Researcher: The target is dihydroorotase from Gemmatimonadota, possibly just one domain: MTTTVRVFVNGRGLDAPAGGTALDAVSVHSSADAAAVHEGRLLVTDSRGLPVPADTPLFNGALFRLIPNRERDAADPATQFDS

The starting antibody Fv, numbered sequentially along each chain, is: VH: QVQLVQSGAEVKKPGSSVKVSCKASGGTFKYYFVGWVRQAPGQGLEWVGSVSQFLDKANYARKFQGRVTITADKSSNIAYMELTSLRFEDTAVYYCARFPGYSKAFLSPQRRDQLGVWGQGTTVTVSS VL: QSALTQPPSASGSPGQSVTISCTGTYNNIGNRKYVSWYQQHAGKVPKLMIFENSERPSGVPDRFSGSKSGNTASLTVSGLQAEDEADYYCSSRASDRISRVFGGGTKLTVL

Computed backbone of the complex, before any changes:
């Protein structure tokens, strides 16, 4: 009986909660990256390199990569932010 | 069948504080920001702030910075908004709602279909 | 002064179409921002009608449609019915990417 599943984030293996999601796996990997995913700065991709929802269910052997979200609303130099 | 159930109406004096609760029934806050929106009598909708239960991280509109605290209790699936130093102009209905993350790909289709759930509102009256 | 500008009122007769505008800036509408529209009947809670510029939640009739061009988002209500009489609010993200802003609202009257 296991309460965890073995998954991979950016090529590093980790144990995430059984019944958890990609967001949980990213949180185990890095809390900063989980915040970035939740706030839309990073996207989660699967083994095909395609974006998947952060609430994607986990299974043993699941592969995820984190890539920059290339939407331009926060990074556009023509846009002035008061932050 | 998710419902957001808020605590009951409050009558408060100027200078006091109010704490409004918002419980998710039949659902979760985990993948959402819990946002708070208020509406003064005869006025439009005004953003107060939000919290991510997952990140234990809150954000507040500048107007409310320093007077508002928004929290979420992961174990009970309840979010709270506390507003201090109450003024007469804080008289309003305060709503909680679930908002998605900031990426289109963030939620599965099933959870996207559950967007738009608002609490019933909590009337806060600030009166001498 | 709302950061998103809506006309204070709009009207139409049953069966007609009405378009409600929501004008902002590059930073809160034009720059790939997602616009939502809410319907609020008198004394009721707001109801989400449109999200992500043009998407309808389950249960919202397809006579409600959303679009965005430049710094202006639009809600179109076709086949107007008496029950469509309500206040309508647009909403988008603020420049900090986290906070939301609302338009001042449009009172839609069905003649």

Modeller: All structures and binding outcomes here are computed predictions, not measurements.

Researcher: Is VH K30R and F33Y with VL D96N a neutral combination?

Modeller: No, it's predicted to help, and becomes the template. VH R30 keeps the salt bridge to target D24, VH Y33 still lies against target H38, and VL 96 stays out of contact. The pose shifts, bringing VH F106 against target L23, but no single change can take credit.

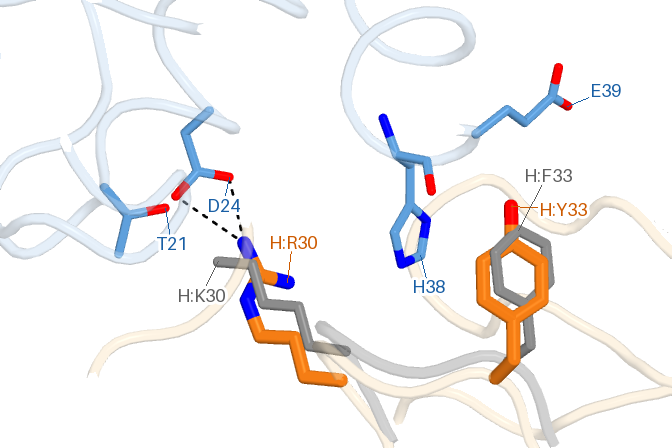
VH F33Y and K30R near target D24, H38 and E39, with old side chains gray, new ones orange and target residues blue. Each close-up shows one of several predicted models, with close polar atoms joined by dashes; some don't hold up in repeat predictions, and the text doesn't count them.

Researcher: Before I order VH G101S with R111L, does it hurt binding?

Modeller: No, predicted binding improves, and both carry forward. In CDR-H3, L111 still rests on target D55 without arginine's salt bridge, so that charge pair seems dispensable. VH S101 now grazes target H38, while VH F106 leaves target L23. The contacts don't explain the gain.

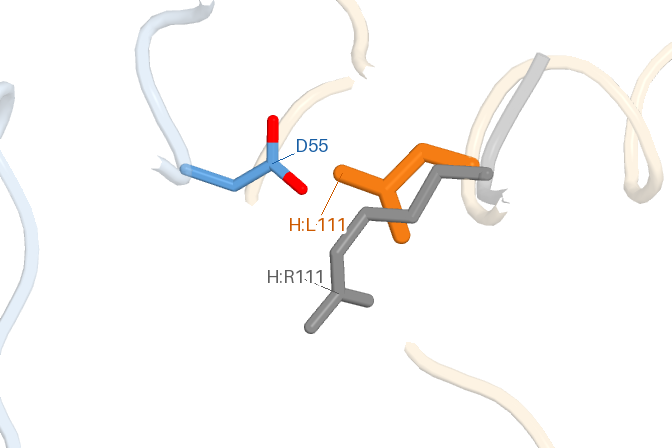
VH R111L beside target D55.

Researcher: Is the VH Y31F, L115T mutant a poorer binder than the template?

Modeller: Yes, poorer in the model, so the template stands. Without its hydroxyl, VH 31 loses a hydrogen bond to target T21, and it also leaves target A54. VH 115 makes no contact either way. The shifted pose breaks VL R97's salt bridge to target D82, which may contribute.

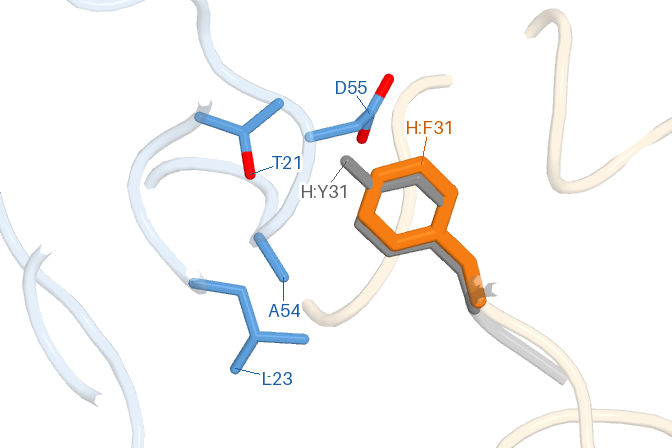
VH Y31F with target T21, L23, A54 and D55.

Researcher: Are VH F106G and P109E with VL R97S neutral together?

Modeller: No, they're predicted to be detrimental and are dropped. VH G106 keeps the backbone hydrogen bond to target A54 but loses the ring's packing on target V37, H38 and A54. VL S97 cannot pair with target D82. VH E109 makes no contact, though it adds negative charge against an acidic target.

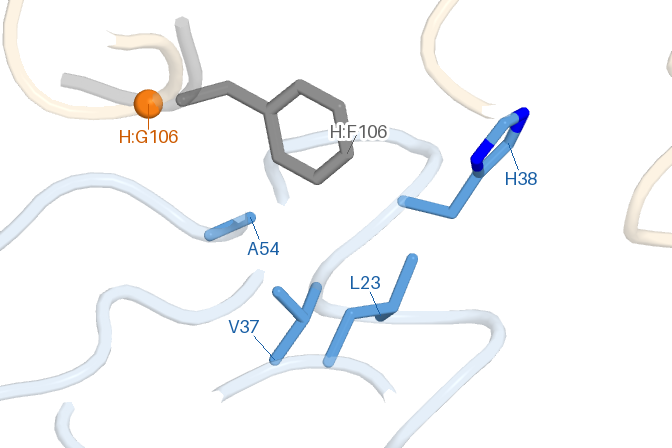
VH F106G with target L23, V37, H38 and A54.

Researcher: Does VH L111P with VL I98R hurt?

Modeller: Yes, predicted binding suffers badly, so neither stays. VH P111 loses target D55, and proline may distort the loop. VL 98 trades packing on target T79 and F81 for a salt bridge to target E39, while VL R97 loses its own bridge.

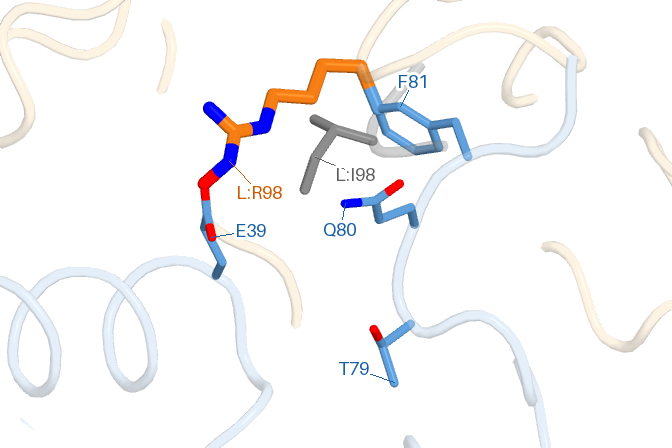
VL I98R with target E39, T79, Q80 and F81.

Researcher: Is VH R30S with VL N31Y and K33H a poorer binder?

Modeller: Yes, far poorer by prediction, and the template is unchanged. Two salt bridges go: VH 30 to target D24, and VL 33 to target D73. VL Y31, previously out of contact, only brushes D73. Losing positive charges beside these acids plausibly matters.

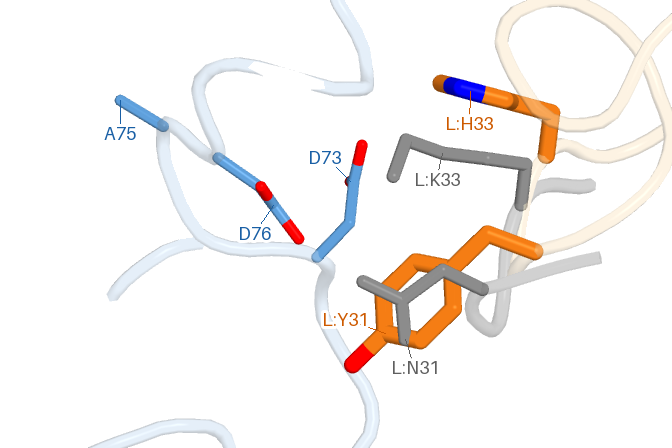
VL N31Y and K33H near target D73, A75 and D76.

Researcher: Is VH Y33L with L55A neutral?

Modeller: No, it's predicted to weaken binding and is set aside. VH 33 moves from target H38 and F81 to E39. In CDR-H2, L55 covers target A35, H38 and E39, whereas alanine scarcely reaches A35 and E39. Smaller side chains probably fit this helix less snugly.

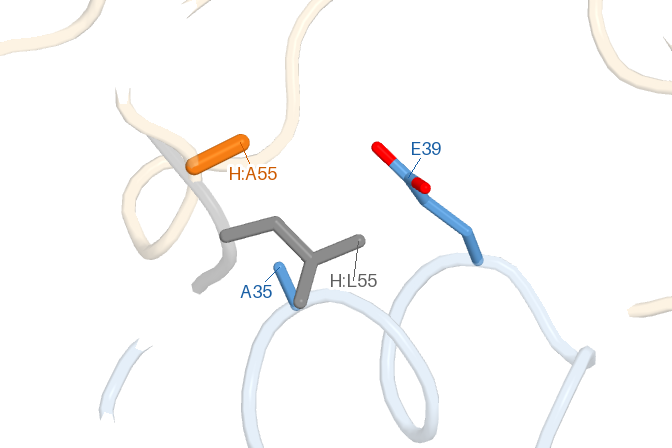
VH L55A near target A35 and E39, with the old binder laid onto the new pose.

Researcher: Would VH R30S with N59W harm binding?

Modeller: Yes, the predicted loss is large, and the template stays. VH W59 loses asparagine's faint touch on target D82, VL R97's bridge breaks, and VH S30 again gives up target D24. That repeat suggests the D24 salt bridge matters, though R30S never appears alone.

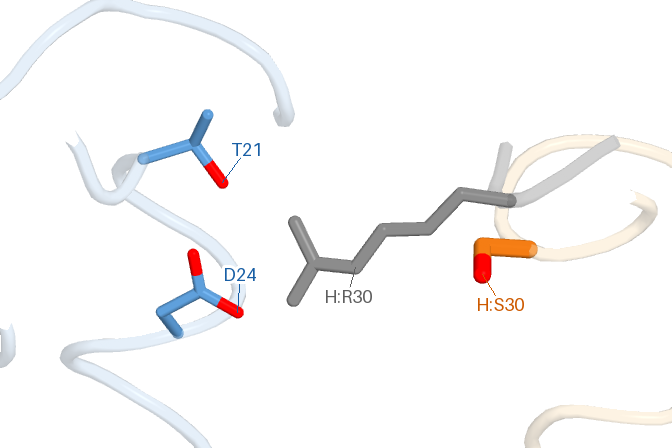
VH R30S near target T21 and D24.

Researcher: Does VH Y31F, P100S and F106G make a poorer binder?

Modeller: No, a better one in the model, and it becomes the template. VH F31 lacks the hydrogen bond but packs against target T21, L23, A54 and D55. VH G106 retains only its backbone bond, and VH 100 touches nothing. In the shifted pose, VH Y33 hydrogen-bonds to target E39 and VH S101 to target H38's backbone, although VL R97 leaves target D82. Y31F and F106G each appear in an earlier losing mutant, so context counts; replacing the proline may let CDR-H3 settle differently.

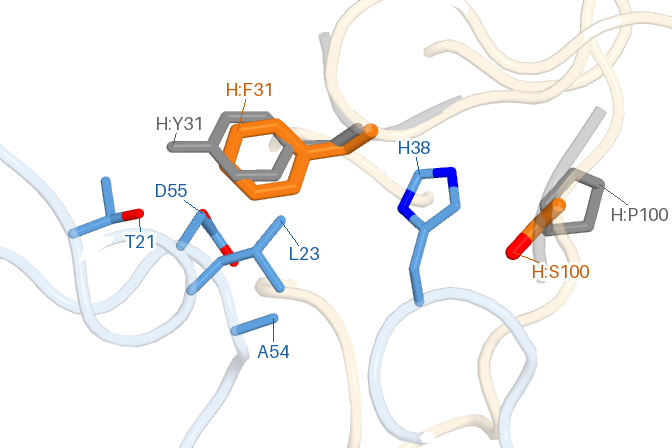
VH Y31F and P100S with target T21, L23, H38, A54 and D55.

Researcher: Is VH S101N with VL R32Y and S95M neutral?

Modeller: Yes, roughly neutral by prediction, so the template remains. VH N101 loses the bond to target H38. VL 32 swaps a salt bridge with target D76 for packing on target E71 and R72, and VL M95 loses serine's hydrogen bonds to D76. The new packing may compensate.

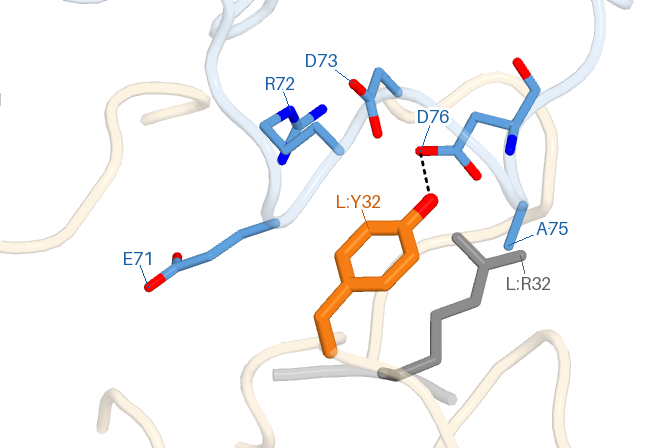
VL R32Y near target E71, R72, D73 and D76, with the old binder laid onto the new pose.

Researcher: Do VH D113N and L115T with VL K33H hurt?

Modeller: No, they're predicted to be essentially neutral and aren't kept. Neither VH position touches the target. VL K33 only skims target R72 and D73 in this template, so histidine, which packs on D73, has no salt bridge to lose.

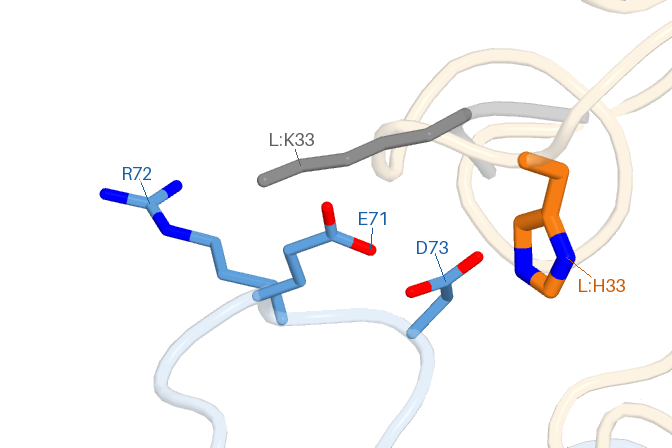
VL K33H with target E71, R72 and D73.

Researcher: Is VH G106S with VL R93Y and S95I a poorer binder?

Modeller: Yes, much poorer in the model, and it's discarded. VH S106 keeps the backbone bond. In CDR-L3, however, Y93 loses the salt bridge to target D73, and I95 loses the hydrogen bonds to target D76, moving to target G40 and R72. These greasier side chains probably suit that acidic loop poorly.

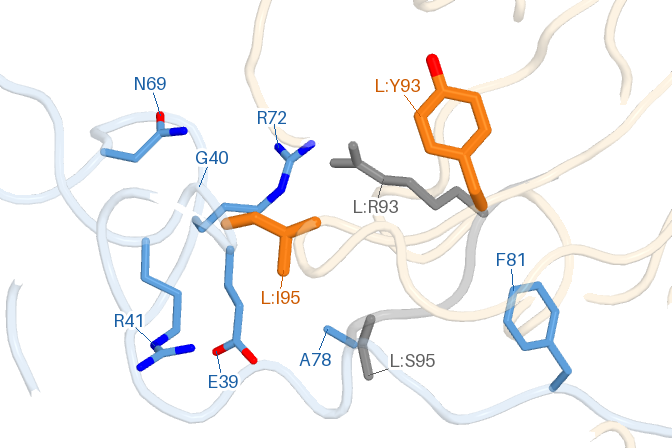
VL S95I and R93Y near target G40, R72 and F81, with the old binder laid onto the new pose.

Researcher: Are VH K57L and S101P with VL R93L neutral?

Modeller: No, they're predicted to be strongly detrimental, and none stays. The leucines remove salt bridges from VH 57 to target E39 and VL 93 to target D73. VH P101 still touches E39 but cannot donate a hydrogen bond to target H38. Any of these losses could contribute.

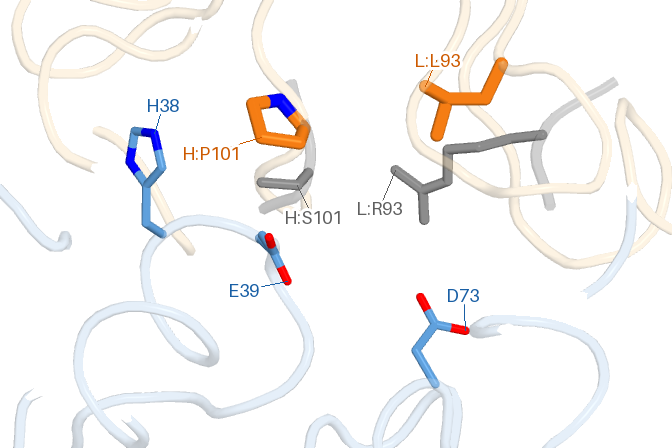
VH S101P and VL R93L with target H38, E39 and D73.

Researcher: Before I order VH L55T and G106Y with VL A94K, does binding suffer?

Modeller: Yes, it's predicted to, so the template holds. VH Y106 gains target V37 and H38, but VH Y102 loses contacts there, suggesting the rings compete. VH T55 retains only target A35, and VL 94 gives up packing on target F81 to brush D82.

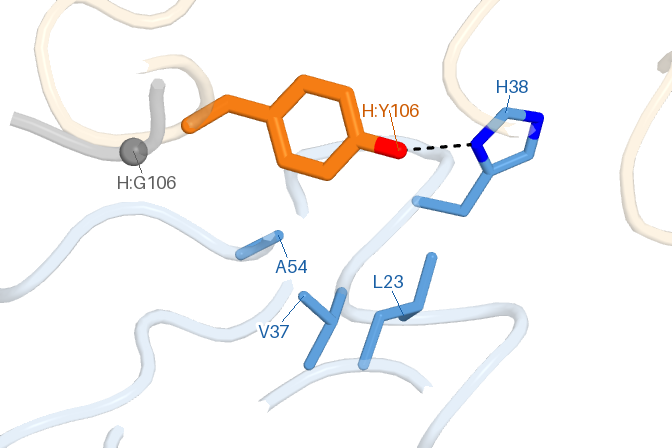
VH G106Y with target L23, V37, H38 and A54.

Researcher: Is VH G106E with VL R97K and V101I a poorer binder?

Modeller: Yes, far poorer by prediction, and it isn't adopted, even though VH E106 adds a salt bridge to target R72 and a hydrogen bond to target N69. VL 101 still packs on target F81, but VL K97 loses arginine's contacts with target G40 and D73. VH Y33 also loses its bond to target E39. These losses may outweigh the gains.

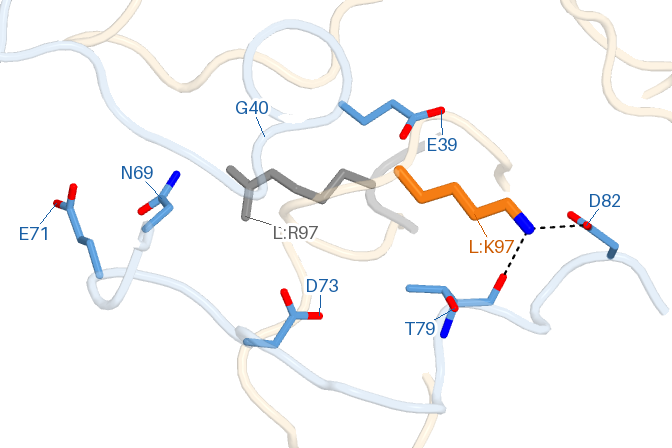
VL R97K near target E39, G40 and D73.

Researcher: Which design is best overall?

Modeller: The one carrying VH K30R, Y31F, F33Y, P100S, G101S, F106G and R111L with VL D96N. It's predicted to bind far better than the start, with a confidently modelled interface: VH: QVQLVQSGAEVKKPGSSVKVSCKASGGTFRFYYVGWVRQAPGQGLEWVGSVSQFLDKANYARKFQGRVTITADKSSNIAYMELTSLRFEDTAVYYCARFSSYSKAGLSPQLRDQLGVWGQGTTVTVSS VL: QSALTQPPSASGSPGQSVTISCTGTYNNIGNRKYVSWYQQHAGKVPKLMIFENSERPSGVPDRFSGSKSGNTASLTVSGLQAEDEADYYCSSRASNRISRVFGGGTKLTVL

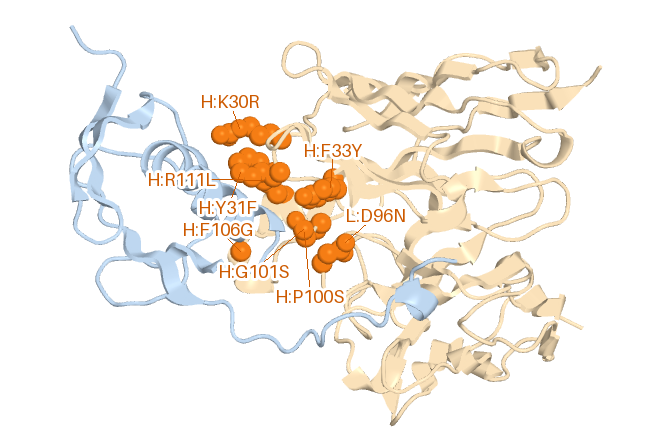
The final complex, target pale blue and binder pale orange, with side chains that differ from the start as orange spheres.

Researcher: What does this target want from a binder?

Modeller: The predictions favor positive side chains facing its acids: VH R30 at target D24, VH K57 at target E39, and VL R93 and R97 at target D73. Around target L23 and the helix bearing H38, they favor aromatics at VH 31, 33, 54 and 102, leucine at VH 55, and serine's hydrogen bond at VH 101. Target A54 pairs with the backbone of VH 106, where glycine suffices, and target D55 takes VH S108's hydrogen bonds and VH L111's packing. Nonpolar VL A94 and V101 suit target F81.

They disfavor removing those positive charges, shrinking VH 55, crowding VH Y102, or putting proline at VH 101 or 111, and a new salt bridge is no guarantee of improvement. Since every mutant combines changes, each preference remains an inference.